Student: The target is a Drosophila MD-2-related lipid-recognition domain-containing protein: MRLPFAILLLVTSALAADVSRFTNIECESLDPSRLTFQQCNLKMLGRGIVGLNIYATLINKPWDNAKVSISLWRKFNGYHPFLVNSTFDLCKLMAKPTQKMSFATIFMSYMLETSNLNHSCPYENEIIVRNMIFKEEYMKFAPLPHGHYKFQFMAATDNEWKAIINAHILHLSS

The starting nanobody, numbered sequentially, is: QVQLQESGGGLVQPGGSLRLSCAASGTFSGSLFLGWYRQAPGKERELVASIEDSGSTKYAESVEGRFTISRDNVKNTLYLQMNSLKPEDTAMYYCRDVPNMSWGQGTQVTVSS

Folding the sequences together gives this model.
Amino acid sequence: MRLPFAILLLVTSALAADVSRFTNIECESLDPSRLTFQQCNLKMLGRGIVGLNIYATLINKPWDNAKVSISLWRKFNGYHPFLVNSTFDLCKLMAKPTQKMSFATIFMSYMLETSNLNHSCPYENEIIVRNMIFKEEYMKFAPLPHGHYKFQFMAATDNEWKAIINAHILHLSS
Amino acid sequence: QVQLQESGGGLVQPGGSLRLSCAASGTFSGSLFLGWYRQAPGKERELVASIEDSGSTKYAESVEGRFTISRDNVKNTLYLQMNSLKPEDTAMYYCRDVPNMSWGQGTQVTVSS
């Protein structure tokens, strides 16, 4: 007895890994006297892989305190909050790294591997993220339906928000 | 979709007052930071006032003491109370969901001398 090709194709498609990639990046400084963006773009790395690149100049006072907000938004009819909203003290996180698995710690570990942020505060002169790719491990903690998403990152120092980064993602589930 | 719609602009004499409103189709609950911006003819858009989800406010030096930003989470509305208006305040005023980089269509404020 032959299984219908449609059923077999659906089973093989369900076993295929989900595919996600960055589709756009937007950066804004809320205080150009303290931070400017020299680079904020996506780069094609081949084979459908897209790398995120950021170069920010930190001006004047070093960041000896830093608060980060990470949130996920889904595009349906406009962007709406979806599953993830986390605010944390970056300096505390970097001074005493945890092994606790959460969305924030997993995301930060990937960012740190592709950036010059892999050290304790203070941060000064520049922040560089080079060819950061979207990792499928994010799917373990945020099972995403097919669609367009936006990761929103905000960074604050001295209790004032200084930077916004919106990273747009297309997620294809099958 | 979060859509932003400003209202309350108009023509006013120097020294007068106006109250701008910004209604959102969704809620502002997901936004950490809301703002009012303005753009005078031939000039760049500038931040006038902002309010965080904590209630903390910030004002441009040119309007501090005269303008008050506030929000009503029940009505899902952002406000700008503008007192002691000057001809220099003449501009198109925009509300913004700042982290989402979302803009309203704007409302005109004209202060005639």

Tutor: Every structure and outcome here is a computed prediction, with no laboratory measurement behind it.

Student: What is the expected binding outcome of E52->A?

Tutor: Probably diminished binding. In the binder's CDR2, E52 rests against target W161, which alanine hardly reaches. Binder P99 also loses its packing on target Q152 and M154 and its backbone hydrogen bond to N166. New contacts, from binder Y37 to target E28 and binder M101 to target K150, apparently don't compensate.

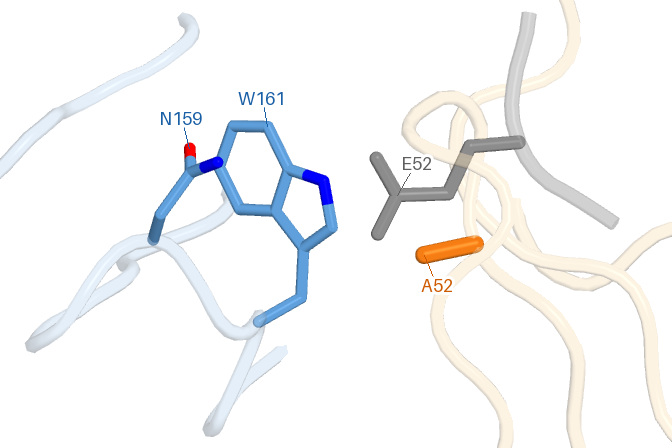
E52->A near target N159 and W161, with the old side chain gray, the new one orange and target residues blue. The close-ups each come from a single predicted structure, whose polar contacts are dashed; a bond that most other predictions lack is treated as absent in the text.

Student: Should I prioritize G30->P when choosing which binders to make?

Tutor: No, predicted binding falls sharply. This CDR1 glycine only brushes target W73 and P81, yet proline leaves no reliable pose. The loop may need glycine's flexibility.

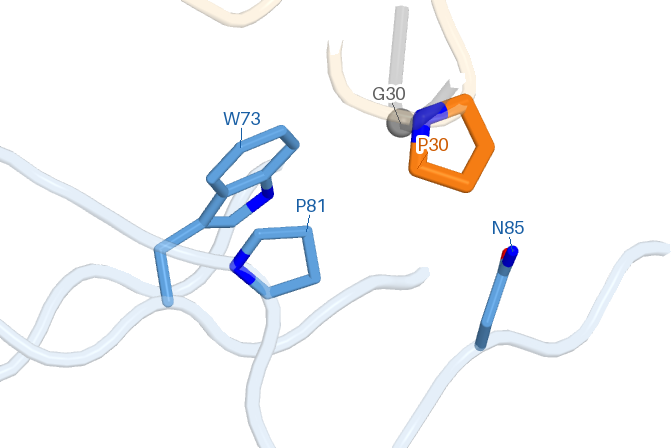
G30->P laid onto the earlier pose, near target W73, P81 and N85.

Student: How's binding affected by E52->A with N100->R?

Tutor: Positively, in the prediction, making this the best design so far. Since E52->A alone hurts, the gain points to arginine in CDR3. It keeps asparagine's packing on target W73 but drops the hydrogen bonds to K150 and Q152, and the earlier losses at binder A52 and P99 recur. Arginine can lie favorably against an aromatic ring, though the contacts don't establish why it helps.

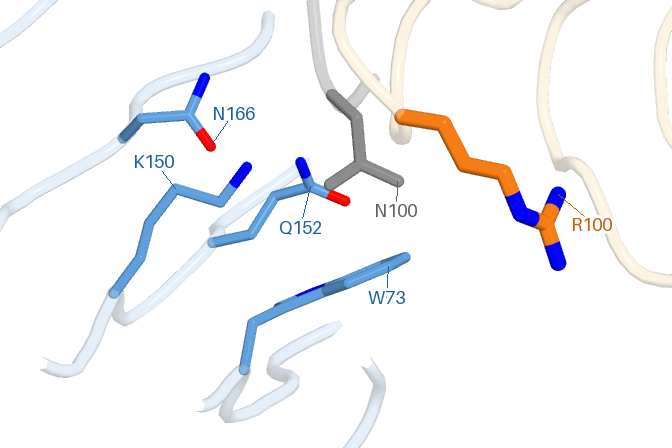
N100->R with target W73, K150, Q152 and N166.

Student: Can I order S54->D on that design without worrying about losing binding?

Tutor: No, predicted binding drops steeply. This CDR2 serine has no lasting target contact, and the aspartate variant finds no dependable placement. The contacts offer no explanation.

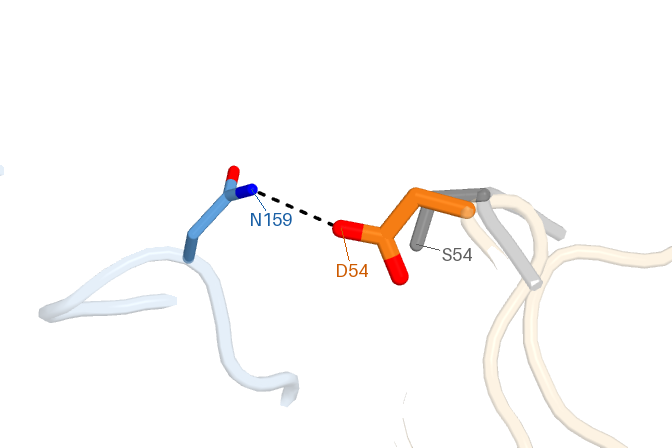
S54->D near target N159.

Student: Could you let me know whether A52->N is likely to hurt the interaction?

Tutor: No, it is predicted to help, and we keep it. Where alanine grazes target W161, asparagine hydrogen-bonds to the backbone of target N159, plausibly anchoring CDR2 to that loop.

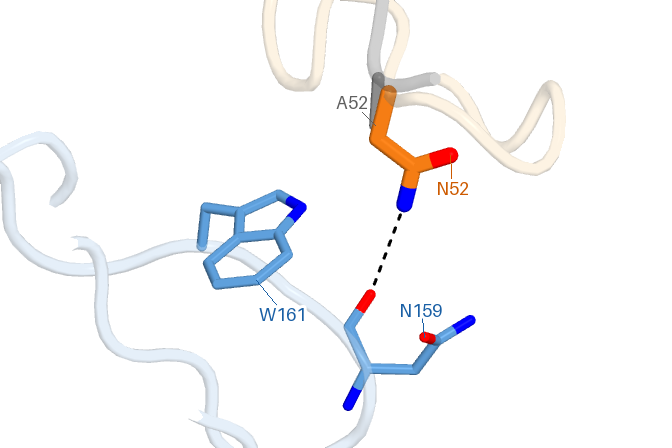
A52->N with target N159 and W161.

Student: What is the expected outcome of D53->N?

Tutor: Probably much weaker binding. In CDR2, D53 hydrogen-bonds to target W161, while asparagine scarcely meets it. Binder L32 also loses its backbone bond to W161, although binder Q1 gains one to target N77. The charged aspartate is presumably the better hydrogen-bond acceptor.

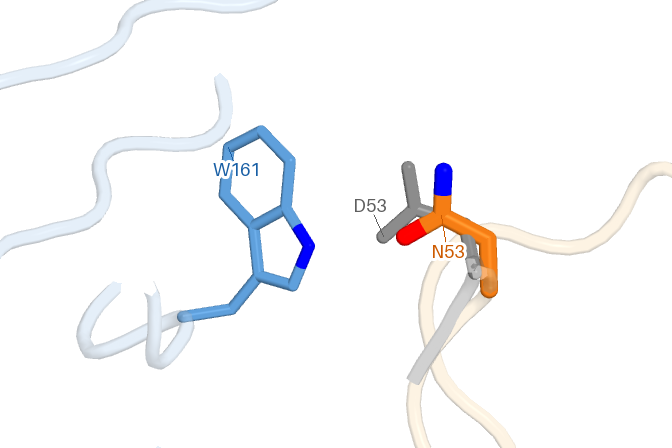
D53->N beside target W161.

Student: Should I prioritize L32->I?

Tutor: No, computed binding falls. Both side chains pack on target M154 and W161 from CDR1, but with isoleucine, the hydrogen bonds to W161 from this position's backbone and binder D53 disappear. Binder K58 gains packing on target E160. Branching nearer the backbone may fit this spot less well.

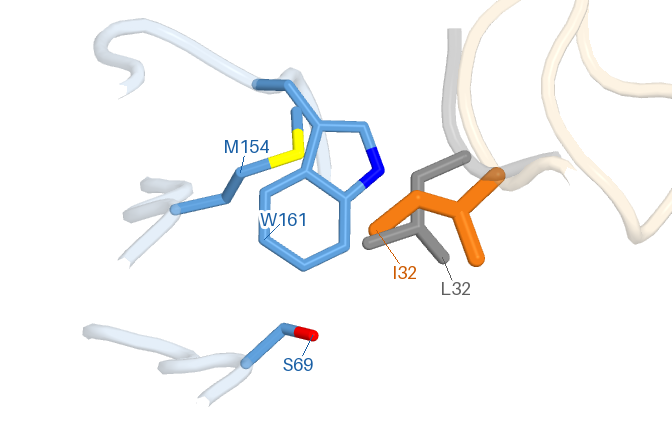
L32->I with target S69, M154 and W161.

Student: How's binding affected by K58->S with P99->F?

Tutor: Very negatively, by prediction, with no trustworthy pose. Serine cannot make CDR2 K58's salt bridges to target D31 and E160. Phenylalanine replaces a rigid CDR3 proline that packs on target W73 and bonds through its backbone to Q152. Either substitution could be responsible.

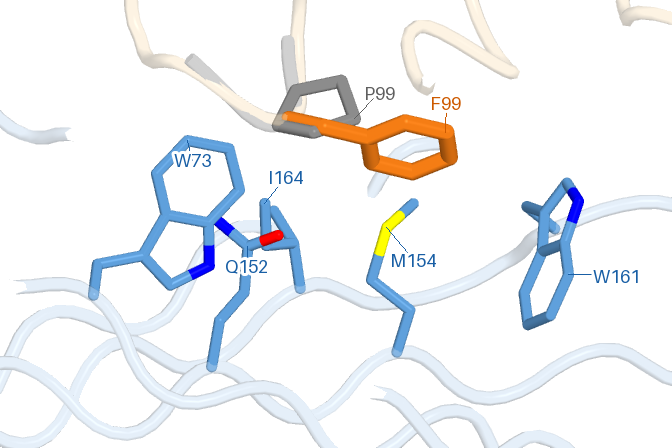
P99->F laid onto the earlier pose, with target W73, Q152, M154, W161 and I164.

Student: Can I order L32->I with D53->E without losing binding?

Tutor: No, predicted binding drops. Both positions keep their hydrogen bonds to target W161, isoleucine still packs on M154 and W161, and the longer glutamate adds a salt bridge to target K67. The contacts don't account for the decline, so losing those bonds may not be isoleucine's only drawback.

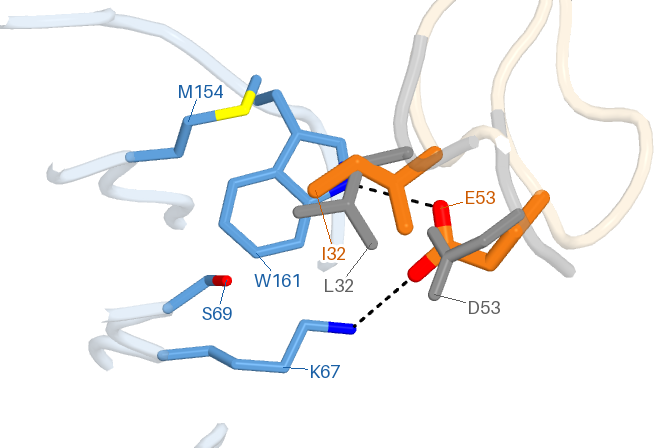
L32->I and D53->E with target K67, S69, M154 and W161.

Student: Is D53->R with R100->L likely to hurt the interaction?

Tutor: Yes, the predicted loss is large, and the pose becomes uncertain. The first substitution reverses the charge of the residue bonding to target W161, possibly near target K67. The second removes the arginine lying on target W73. Their effects can't be separated.

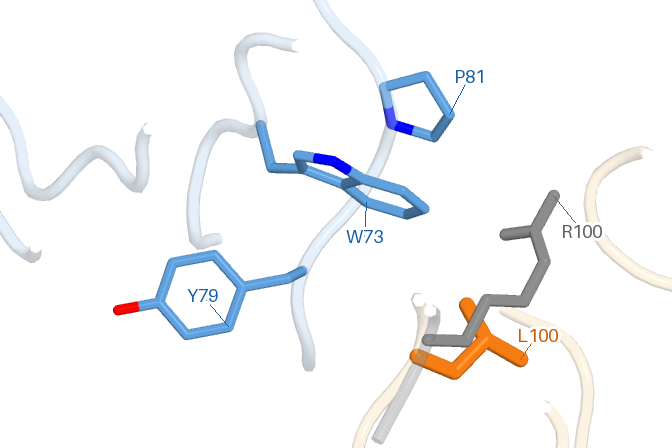
R100->L with target W73, Y79 and P81.

Student: What is the expected outcome of N52->R with R96->P?

Tutor: Probably greatly diminished binding, with no convincing pose. Bulky arginine replaces the asparagine bonded to target N159's backbone. Proline removes CDR3 R96's salt bridge to target E28 and may distort the binder's backbone. Either might suffice.

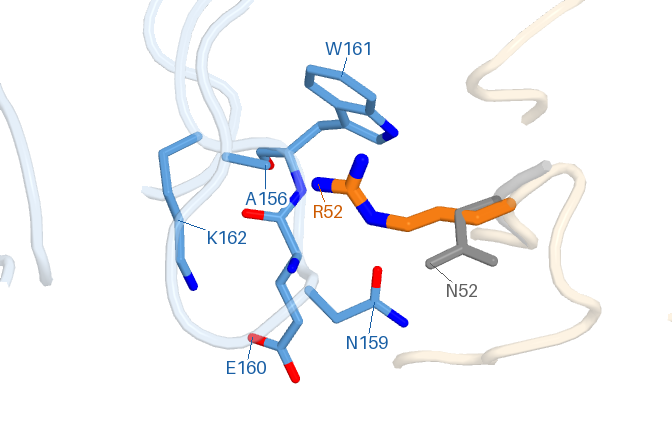
N52->R laid onto the earlier pose, with target A156, N159, E160, W161 and K162.

Student: Should I prioritize L32->M?

Tutor: No, modelled binding falls. Methionine keeps leucine's packing on target M154 and W161 and the backbone bond, and also reaches target S69. However, binder D53 loses its bond to W161. With the isoleucine results, this suggests that shape matters beyond hydrophobicity.

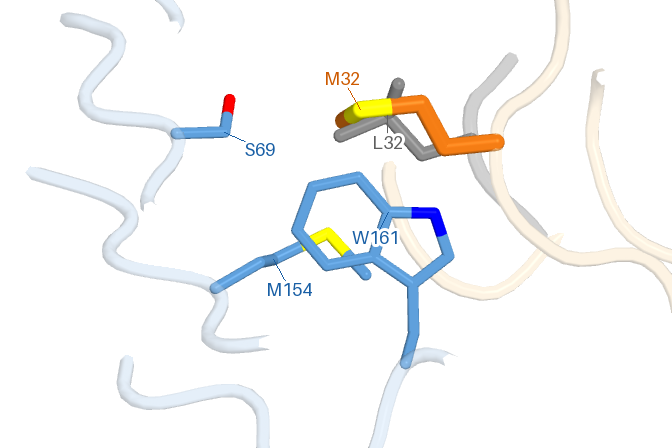
L32->M with target S69, M154 and W161.

Student: How's binding affected by S56->N with K58->R?

Tutor: Positively, as predicted, so both join the best design so far. In CDR2, serine makes no persistent contact, while asparagine lightly touches target N159 and E160. Arginine keeps lysine's salt bridge to target D31, packs on E160 instead of bridging to it, and stays near the like-charged K162. CDR2 may fit more snugly, but neither substitution earns the credit alone.

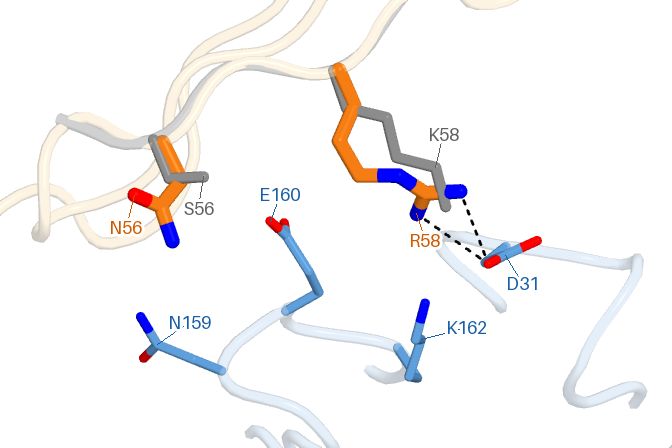
S56->N and K58->R with target D31, N159, E160 and K162.

Student: Can I order F33->L without worrying about losing binding?

Tutor: Yes, binding is expected to improve, and it carries forward. In CDR1, phenylalanine packs on target L30 and W161, and leucine only on W161. Meanwhile, binder N56 gains a hydrogen bond to target N159's backbone, and binder R58 bonds to target L30's backbone and packs on D31. The smaller side chain perhaps lets CDR2 settle closer.

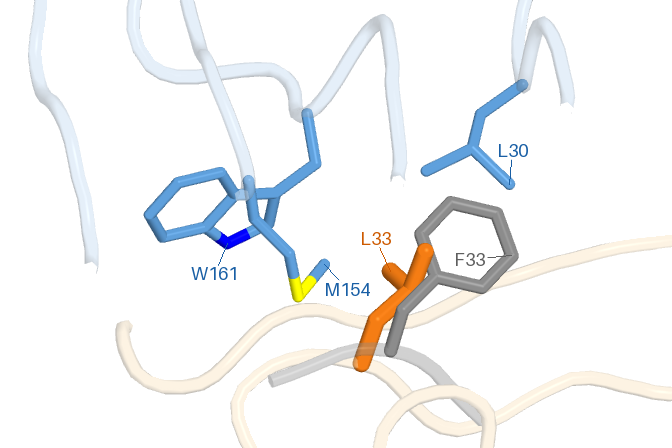
F33->L with target L30, M154 and W161.

Student: Is L32->I with D53->N likely to hurt the interaction?

Tutor: Yes, it is predicted to hurt. Isoleucine still packs on target M154 and W161, and binder L33 now reaches M154, but both substituted positions lose their hydrogen bonds to W161. That fits each substitution's earlier loss alone.

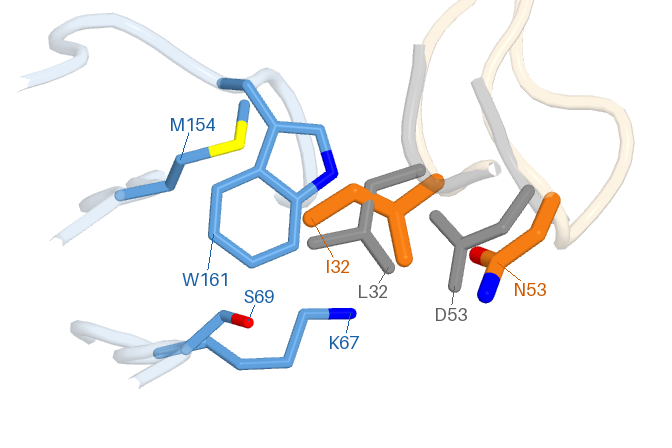
L32->I and D53->N with target K67, S69, M154 and W161.

Student: What is the expected outcome of L32->I with N52->A?

Tutor: Probably far weaker binding. Alanine gives up the bond to target N159's backbone and just skims W161. Isoleucine keeps its packing and binder L33 adds some on target M154, but binder positions 32 and 53 lose their bonds to W161. Loosening both anchors together may explain the size of the loss.

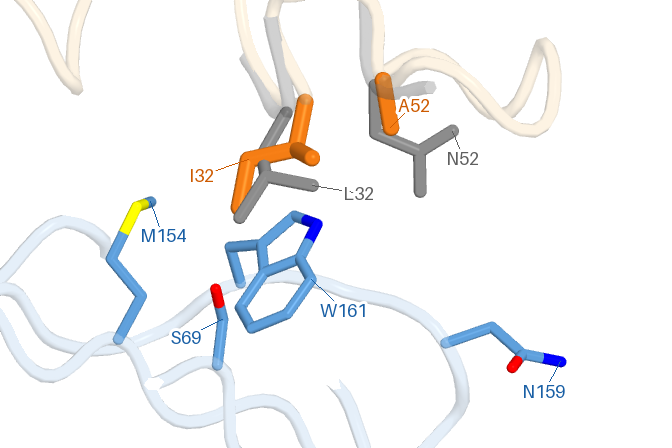
L32->I and N52->A with target S69, M154, N159 and W161.

Student: Which design comes out best overall?

Tutor: The one carrying F33->L, E52->N, S56->N, K58->R and N100->R. It has a confident modelled interface and is predicted to bind far better than the start: QVQLQESGGGLVQPGGSLRLSCAASGTFSGSLLLGWYRQAPGKERELVASINDSGNTRYAESVEGRFTISRDNVKNTLYLQMNSLKPEDTAMYYCRDVPRMSWGQGTQVTVSS

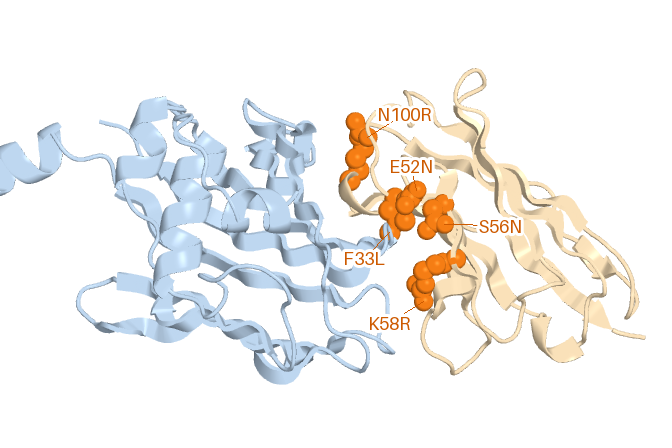
The final complex, with the target pale blue, the binder pale orange and side chains that differ from the start as orange spheres.

Student: What does this target want from a binder?

Tutor: The predictions favor a binder built around target W161, with leucines at binder positions 32 and 33 packing on it, and hydrogen bonds from D53 and the backbone of L32. Asparagines at binder positions 52 and 56 suit the backbone of target N159, while binder R58 pairs with the acidic target D31 and E160. In CDR3, R96 bridges to target E28, V98 packs on target L30, P99 on target W73 and M154, and R100 on W73, though R96, V98 and P99 are never tested alone.

The predictions argue against proline at binder position 30, isoleucine or methionine at 32, alanine at 52, asparagine at 53 and aspartate at 54. The paired substitutions that remove binder K58 and P99, D53 and R100, or N52 and R96 are also best avoided.